The target is a bacterial holo-[acyl-carrier-protein] synthase, the enzyme that transfers a phosphopantetheine group from coenzyme A onto acyl carrier protein. The sequence may be one domain of it.

Target sequence: MILRSGVDIVEIRRLDEVNPAIRERFIRRVFTEREIELAGGSSASLAGRFAAKEAVSKALGTGIGYVRWREIEIQRGLAGEPRLVLHGRAQEVARHLGLQTWTVSISHGREHAVAMAVAIGEEGDGIQ

The site combines a helical face with a neighboring loop. The helices offer greasy and aromatic side chains (the target's F26, F50 and W69) among charged ones (its R14, R25, R29, E54 and K58). The loop, from the target's G61 to Y66, is rich in glycine and exposes backbone that a binder can hydrogen-bond.

The binder is a nanobody, numbered sequentially along the chain shown rather than by an antibody scheme.

Starting binder: EVQLVESGGGLVQAGGSLRLSCVASGITFGLLYMAWYRQPPGNERDWVATIQGGTTFYADSVKGRFTVSRDNAKNTLYLQMNSLEPEDTATYYCWDILDDIWGQGTLVTVSS

In silico complex, binder last:
Amino acid sequence: MILRSGVDIVEIRRLDEVNPAIRERFIRRVFTEREIELAGGSSASLAGRFAAKEAVSKALGTGIGYVRWREIEIQRGLAGEPRLVLHGRAQEVARHLGLQTWTVSISHGREHAVAMAVAIGEEGDGIQ
Amino acid sequence: EVQLVESGGGLVQAGGSLRLSCVASGITFGLLYMAWYRQPPGNERDWVATIQGGTTFYADSVKGRFTVSRDNAKNTLYLQMNSLEPEDTATYYCWDILDDIWGQGTLVTVSS
């Protein structure tokens, strides 16, 4: 049995306080087009997704670097909940660790967004 | 304009130690999201370590031997390399993850 978790907190105003050109590059680099659309221009929503990506990267044990930001995608589930989709190296790391089931939770207040990621699974991914 | 300059590379004997520095200027998000990579001769760049906020992460090949740290007052990221092996021979790069800026690299050669 493998259990992994990560938690992160982000100041929402940090995204609003950089100049617009820097903010635009950051957004395009960190988020997929689907994530940007789902956020609908909300800095709180973007901050929540950013915190979730950081929480997931911590649970993977790599941080960001080996695993890239956009490889950790926070979509929206049928009930409106955050839904994690891993791509590329993030998916490979999760598979090698045997992580099968993920849950991600995001909350935000006026000034901060917080996210938690939990994953469980079994070693020996792909063995019957 | 963001610039990263690595230094501290050189020739060292196996079992030795070396500390690399990466001096940053113009960085937008500080030293909060930084990484070290290395490129062995004739090979692709390999991830070495990440510092992300207050947390550090290491490739398995360097765990226990390498340590990332930073000095915010000097805008400098460090890589302390202990128990060096010939397989550690590479050009080492620092990377500002959020600004997506790389340094020019510093060569480390570990002789047997």
């Amino acid at each position: 049995m493998i259990l992994r978790s990560g938690v992160d907190i982000v100041e929402i105003r940090r995204l609003d306080e950089v100049n617009p050109a820097i903010r635009e590059r950051f957004i395009r680099r960190v988020f997929t087009e689907r994530e940007i659309e789902l956020a609908g221009g909300s800095s709180a929503s973007l901050a929540g997704r950013f915190a979730a990506k950081e929480a997931v990267s911590k649970a993977l044990g790599t941080g960001i670097g080996y695993v890239r930001w956009r490889e950790i995608e926070i979509q929206r589930g049928l009930a409106g909940e955050p839904r994690l989709v891993l791509h590329g190296r993030a998916q490979e790391v999760a598979r090698h660790l045997g992580l099968q089931t993920w849950t991600v939770s995001i909350s935000h207040g006026r000034e901060h967004a917080v996210a938690m990621a939990v994953a469980i699974g079994e070693e020996g991914d792909g063995i019957q | 304009e963001v610039q990263l300059v690595e230094s501290g590379g050189g020739l060292v004997q196996a079992g030795g130690s070396l500390r690399l520095s990466c001096v940053a200027s113009g960085i937008t998000f500080g030293l909060l999201y930084m990484a070290w990579y290395r490129q062995p001769p004739g090979n692709e760049r390999d991830w070495v370590a990440t510092i992300q906020g207050g947390t550090t992460f290491y490739a398995d090949s360097v765990k226990g031997r390498f340590t990332v740290s930073r000095d915010n007052a000097k805008n400098t990221l460090y890589l302390q390399m202990n128990s060096l092996e010939p397989e550690d021979t590479a050009t080492y790069y620092c990377w500002d993850i959020l600004d997506d800026i790389w340094g020019q690299g510093t060569l480390v050669t570990v002789s047997s």

In its modelled pose, CDR1 and CDR3 lay mainly on the helices, while CDR2 and part of the framework covered the loop. This starting binder was the first baseline, and a variant became the new baseline only when it ranked better. Poses and rankings alike were computed by a structure prediction model that scored the interface; no experiment has tested them.

## Trial 1: L98V

The replacement of the binder's L98 in CDR3 with valine ranked about level with the baseline, which stayed as it was. L98 had lain against the target's F26 and W69. V98 kept F26 but lost W69, and its backbone gained a hydrogen bond to the target's R29. Valine is smaller but still greasy, which probably explains why so little changed.

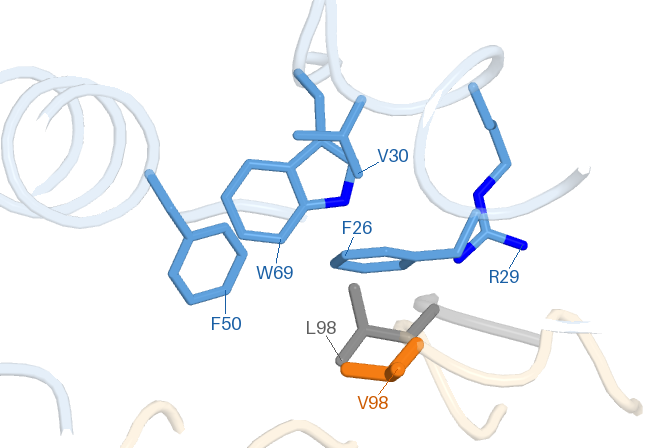
Close-up of L98V, with the old side chain gray, the new one orange, and the target's F26, R29, V30, F50 and W69 blue. Dashes in these pictures mark polar contacts in a single prediction; the text goes by what most predictions agree on, which may be fewer bonds.

## Trial 2: F57R

This variant put arginine in place of F57 in CDR2, and it was far inferior by the score. The baseline was kept. F57 had covered the target's K58, G61, T62 and G63, a broad contact for one aromatic ring. With R57, the model no longer settled on a trustworthy placement. A likely reason is charge: arginine brings a second positive group close to the target's K58.

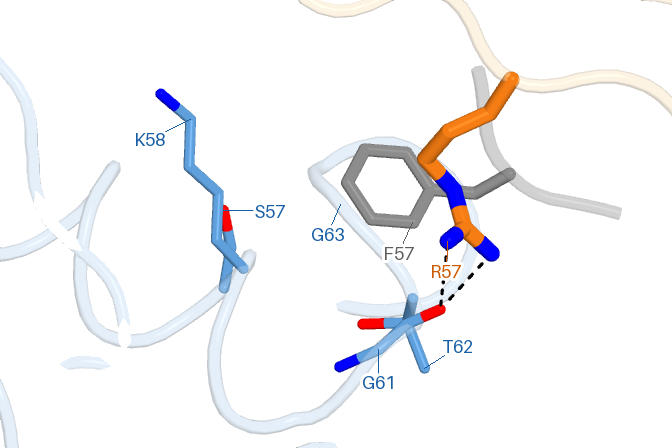
Close-up of F57R beside the target's S57, K58, G61, T62 and G63.

## Trial 3: L32Y, Y33H, D100E

Two replacements in CDR1 and one in CDR3 came together here, and the variant ranked better, so it became the new baseline. Y33 had packed on the target's F50, E54 and W69 and hydrogen-bonded E54; H33 kept the E54 bond and the W69 contact in a smaller side chain. E100 preserved the salt bridge that D100 had made with the target's R29. Position 32 had hardly met the target as leucine and found no lasting contact as tyrosine. The contacts do not show which replacement helped.

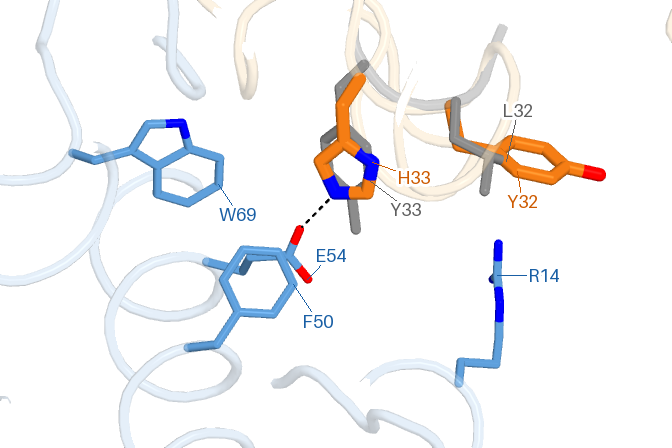
Close-up of L32Y and Y33H with the target's R14, F50, E54 and W69.

## Trial 4: D99A

Replacing the new baseline's D99 in CDR3 with alanine gave a variant that was superior by the score, and it was carried forward in turn. D99 had only grazed the target's R25 and R29, so the lost acid probably cost little. A99 formed a backbone hydrogen bond to R29. Nearby, the side chain of H33 exchanged its bond to the target's E54 for one to the backbone of I64, and I97 moved from I64 onto F26. Y37 lost its bond to the backbone of G65.

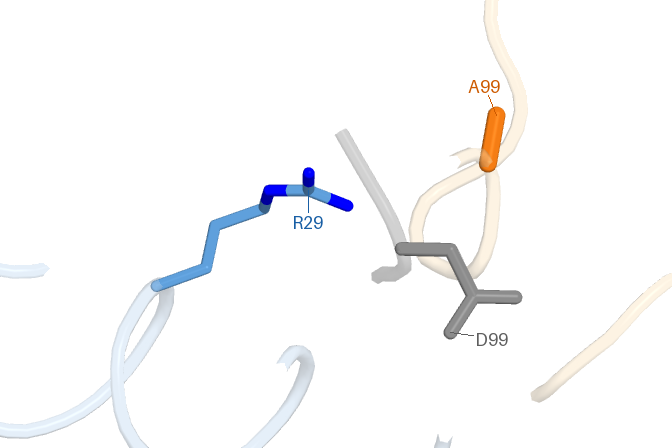
Close-up of D99A near the target's R29, with the old binder laid onto the new pose.

## Trial 5: T55S

With serine for T55 in CDR2, the variant and the baseline ranked about the same, and the baseline did not change. Threonine had only brushed the target's K58, and serine did likewise. The two side chains differ by one methyl group, at a position that seems to carry little of the predicted interface.

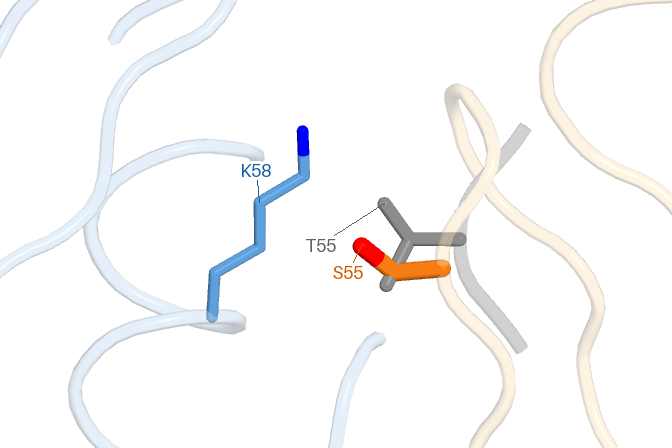
Close-up of T55S near the target's K58.

## Trial 6: I97V

Valine in place of the binder's I97, in CDR3, left the ranking about even, so the baseline stood. I97 had filled a pocket formed by the target's F26, V30, F50 and W69, with a backbone hydrogen bond to R29. V97 kept that bond and the F26 contact but gave up V30, F50 and W69. Other contacts appeared, including the Y37 bond to the backbone of G65, and may have offset the loss.

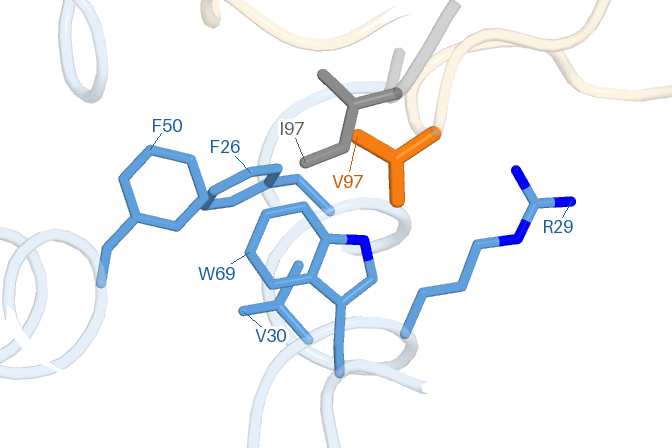
Close-up of I97V with the target's F26, R29, V30, F50 and W69.

## Trial 7: Q52I, I97V, E100N

This variant joined I97V to one replacement in CDR2 and another in CDR3. It ranked worse, and the baseline was retained. Since I97V alone had been neutral, suspicion falls on the other two or on the combination. The side chain of Q52 had bonded the target's S57 and the backbone of I64; isoleucine cannot make such bonds and rested on K58 instead. N100 is uncharged, so the salt bridge from E100 to the target's R25 disappeared. The pose also shifted, and the trial cannot separate these losses.

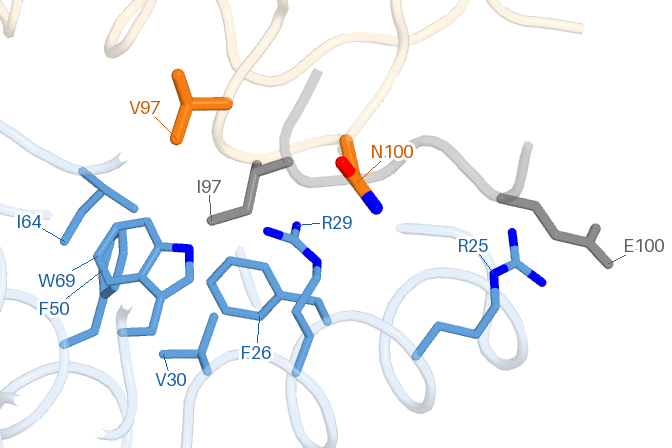
Close-up of I97V and E100N with the target's R25, F26, R29, V30, F50, I64 and W69.

## Trial 8: L31Q, Y32I, I97Y

Here two CDR1 residues and one in CDR3 changed together, and by the score the result was far inferior to the baseline, which remained. L31 had packed on the target's R14, F26 and F50, while Q31 did little more than graze R14 and I9. Y32 had stacked on R14 and hydrogen-bonded it; I32 had no polar group to do so. Y97 kept only W69 of the pocket that I97 had filled, perhaps because tyrosine was too large for it. Any of the three could have done the harm.

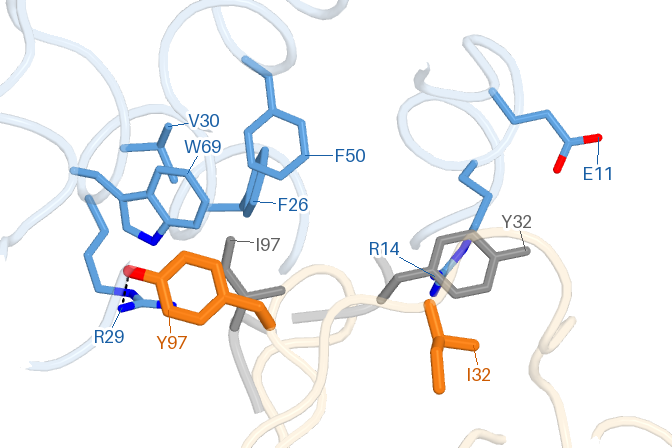
Close-up of Y32I and I97Y with the target's E11, R14, F26, R29, V30, F50 and W69.

## Trial 9: F57Y, I97V, A99G

One CDR2 replacement and two in CDR3 made up this variant. It ranked far worse, leaving the baseline in place. Y57 touched the same target residues as F57 had: K58, G61, T62 and G63. G99 lost the backbone bond that A99 had made to the target's R29, and the neighboring L98 lost its contact with I22 and its backbone bond to R25. Glycine's flexibility may have loosened the loop, but F57Y was present too and cannot be cleared.

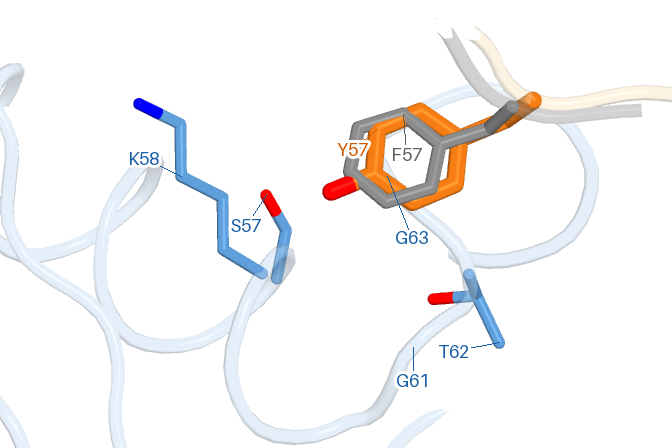
Close-up of F57Y with the target's S57, K58, G61, T62 and G63.

## Trial 10: F29Y, T50L, F57Y

The combination of F29Y in CDR1 with T50L and F57Y in CDR2 was far inferior by the score, and the baseline held. None of the three new residues received a reliable placement, so their contacts cannot be compared. One plausible cost is at position 50: the side chain of T50 had hydrogen-bonded the backbone of the target's I64, and leucine has no polar group to replace it. The other two replacements each added a hydroxyl to a phenylalanine, and their share is unknown.

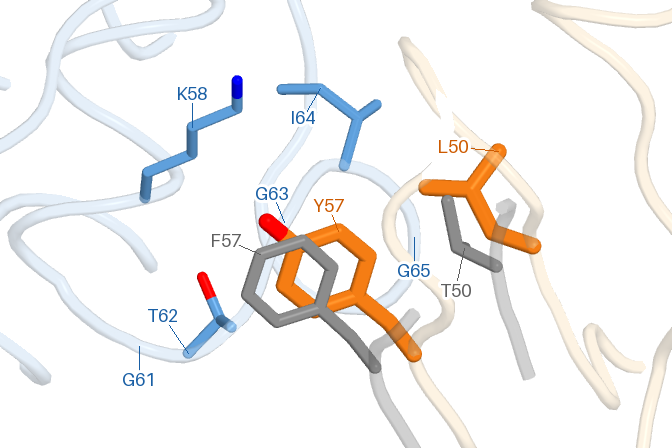
Close-up of T50L and F57Y with the target's K58, G61, T62, G63, I64 and G65.

## Trial 11: L31I, F57Y, I97V

This variant paired L31I in CDR1 with F57Y and I97V. It ranked far worse than the baseline, which was not replaced. I31 lost all lasting contact with the target's R14, F26 and F50, although isoleucine is as greasy as leucine; its different branching may have mattered. Y57 again kept every contact of F57. I97V had been neutral alone, so L31I, F57Y or their combination is the likelier source.

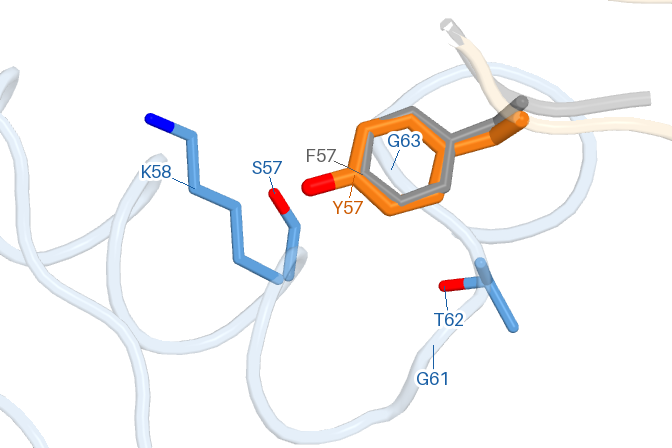
Close-up of F57Y with the target's S57, K58, G61, T62 and G63.

## Trial 12: L31Q, D96T, A99V

With one CDR1 replacement and two in CDR3, this variant fell far below the baseline in the ranking, and nothing was carried forward. Q31 retained only a faint touch on the target's R14, consistent with a polar side chain suiting a greasy patch poorly. V99 lost the backbone bond to R29, and E100 no longer packed on R25. D96 had scarcely met R29, and T96 did not meet the target steadily. The effects cannot be told apart.

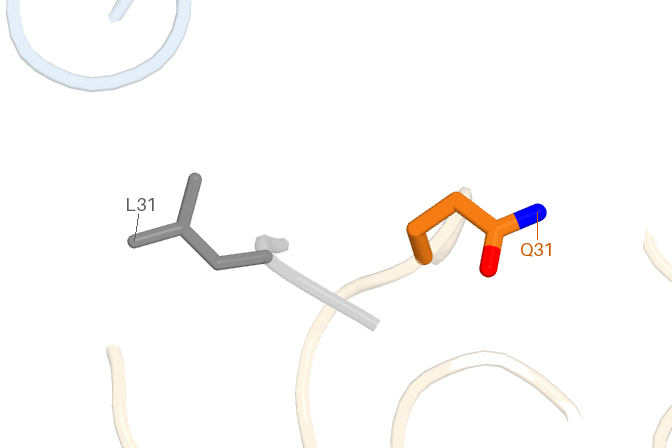
Close-up of L31Q, with the old binder laid onto the new pose.

## Trial 13: Y32V, A99E, E100W

Y32V in CDR1 came with A99E and E100W in CDR3, and the variant was far inferior by the score; the baseline stayed. V32 lost both the packing and the hydrogen bond that Y32 had made with the target's R14. E99 lost the backbone bond to R29. W100 packed on R29, but without an acid it could not replace the salt bridge to R25. The whole pose shifted, and no single cause can be isolated.

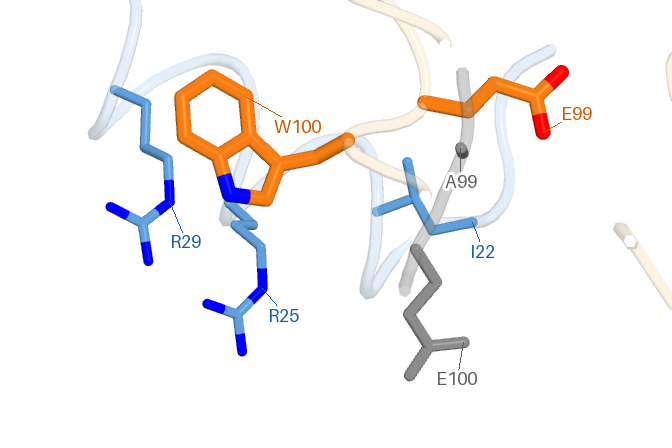
Close-up of A99E and E100W with the target's I22, R25 and R29, with the old binder laid onto the new pose.

## Trial 14: F29D

Aspartate replaced F29 in CDR1, alone, and the variant ranked far worse. The baseline was unchanged. F29's listed contact was a backbone hydrogen bond to the target's R14; D29 merely skimmed that arginine, despite the opposite charges. The pose moved, and H33 went from the backbone of I64 back to E54. The loss of a large greasy side chain may have unsettled CDR1, though the contacts do not prove it.

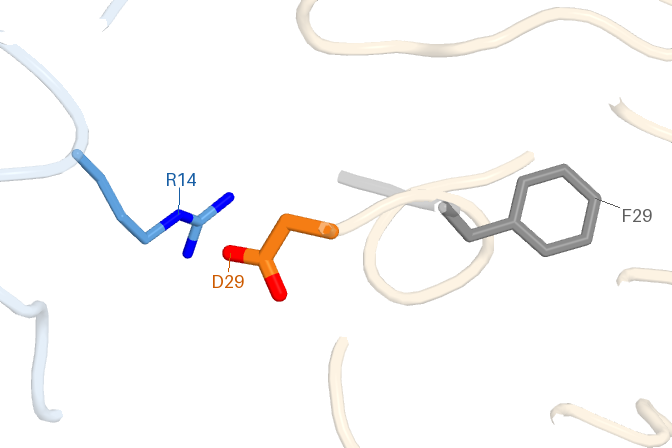
Close-up of F29D near the target's R14, with the old binder laid onto the new pose.

## Trial 15: H33Y

This variant returned tyrosine to position 33 in CDR1, with the rest of the baseline intact. By the score it was far inferior, so H33 stayed. H33 had bonded the backbone of the target's I64 through its side chain and packed on I64 and W69. Y33 turned to F50 and E54, bonding E54, and I97 lost its contact with F50. Tyrosine's greater bulk probably crowded this spot.

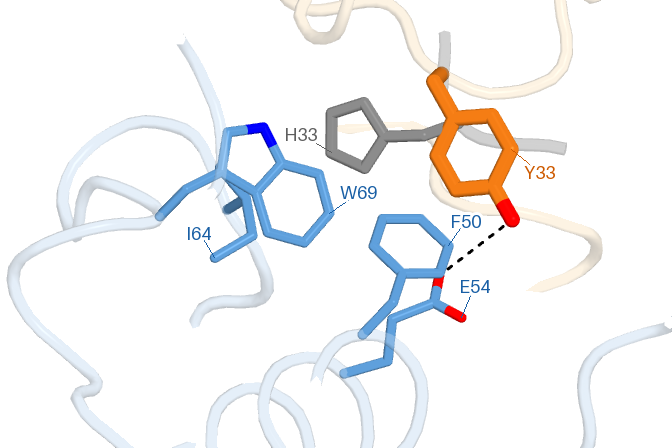
Close-up of H33Y with the target's F50, E54, I64 and W69.

## Trial 16: L98D

Aspartate in place of L98 in CDR3 ranked far worse, and the baseline was kept. L98 had packed on the target's I22 and F26, with a backbone bond to R25. D98 gained a salt bridge with R14 and still touched F26, but lost the rest. The likely reason is that a charged group is poorly matched to greasy surroundings, and one salt bridge did not make up for it.

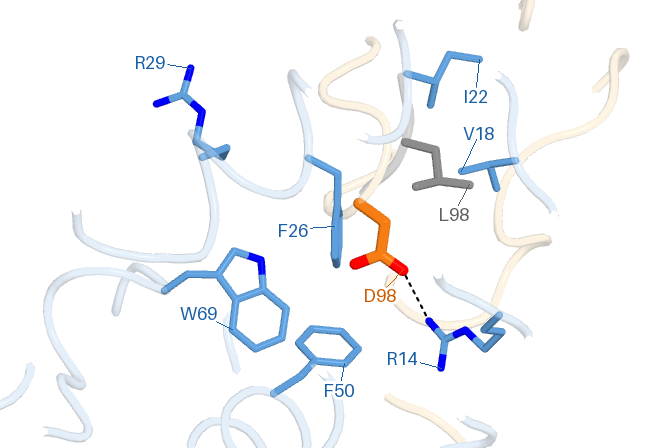
Close-up of L98D with the target's R14, V18, I22, F26, R29, F50 and W69.

## Trial 17: I27Y

At the start of CDR1, tyrosine replaced I27, and the variant was again far inferior by the score to an unchanged baseline. I27 had only brushed the target's I22, whereas Y27 packed on V18. That gain came with changes elsewhere: H33 left I64 for E54, and I97 lost F26. The larger side chain may have displaced CDR1, but the local contacts alone do not explain so large a drop.

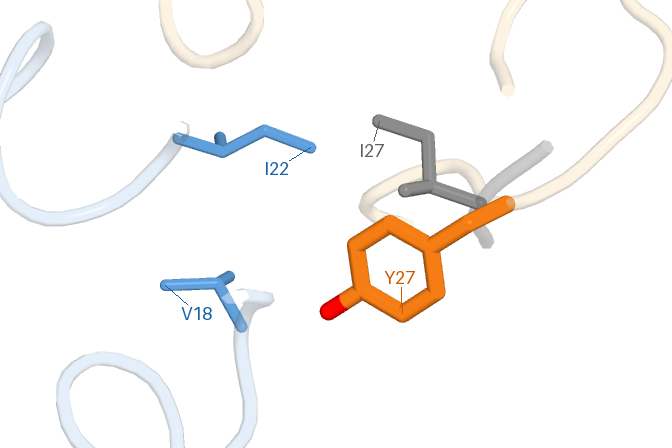
Close-up of I27Y with the target's V18 and I22.

## Trial 18: Y32I, H33Y, E100D

Two neighboring CDR1 residues changed along with one in CDR3. The variant ranked far worse, and the baseline stood. H33Y had done as badly alone, so it may account for much of this result. I32 lost the hydrogen bond to the target's R14. D100 kept an acid but paired with R29 rather than R25, perhaps because aspartate is shorter than glutamate. The pose shifted, and I97 left F26, V30 and F50 for I64.

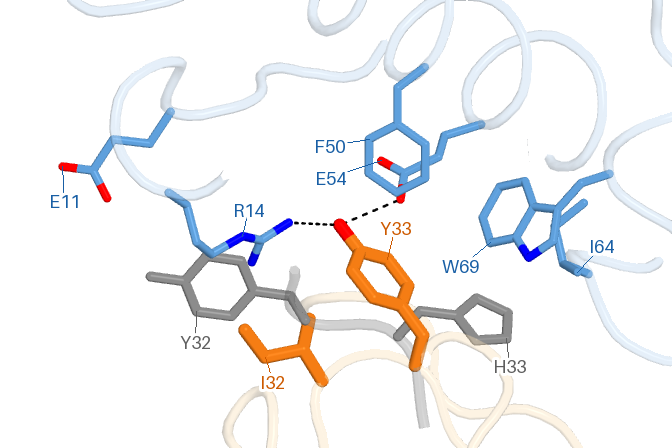
Close-up of Y32I, H33Y and E100D's companion region, with the target's E11, R14, F50, E54, I64 and W69.

## The final design

The best design was the baseline set by D99A. It differs from the starting binder by L32Y, Y33H, D99A and D100E, and it ranked far better than that start, with a confidently predicted interface.

Final binder: EVQLVESGGGLVQAGGSLRLSCVASGITFGLYHMAWYRQPPGNERDWVATIQGGTTFYADSVKGRFTVSRDNAKNTLYLQMNSLEPEDTATYYCWDILAEIWGQGTLVTVSS

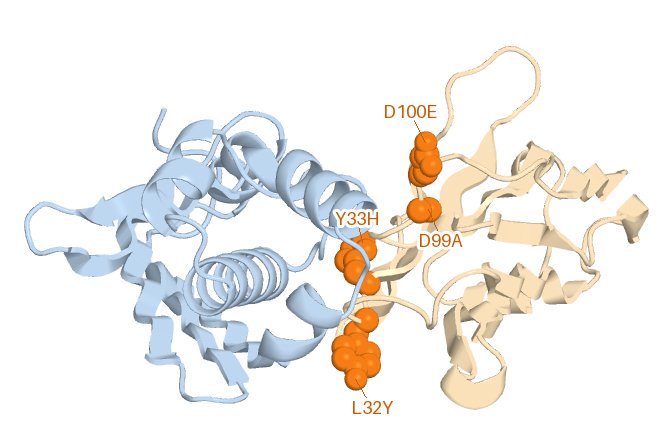
The whole final complex, target pale blue and binder pale orange, with the side chains that differ from the start as orange spheres.

## What this target wants from a binder

The predictions favor a greasy CDR3 tip against the helices. Position 98 accepted leucine or valine but not aspartate. Position 97 accepted isoleucine or valine; tyrosine appeared only in a poor combination.

In CDR1, they favor histidine at 33, where tyrosine alone ranked far worse, and they speak against aspartate at 29 and tyrosine at 27. Leucine at 31 and tyrosine at 32 look worth keeping for their contacts with the target's R14, but their replacements were tested only in groups.

Over the glycine-rich loop, phenylalanine at 57 is the safest choice. Arginine failed there alone, and tyrosine appeared only in variants that ranked far worse, though always with company. Side chains that can hydrogen-bond, T50 and Q52, suit the exposed backbone of the target's I64, again with evidence only from combinations. Position 55 is tolerant, at least of serine.

Near the target's R25 and R29, the predictions favor glutamate at 100 and alanine at 99, although the alternatives to both in the later baseline were never tested singly. The main things to avoid are charge in the greasy patches, extra bulk at 27 and 33, and several simultaneous changes to residues that already hold the interface.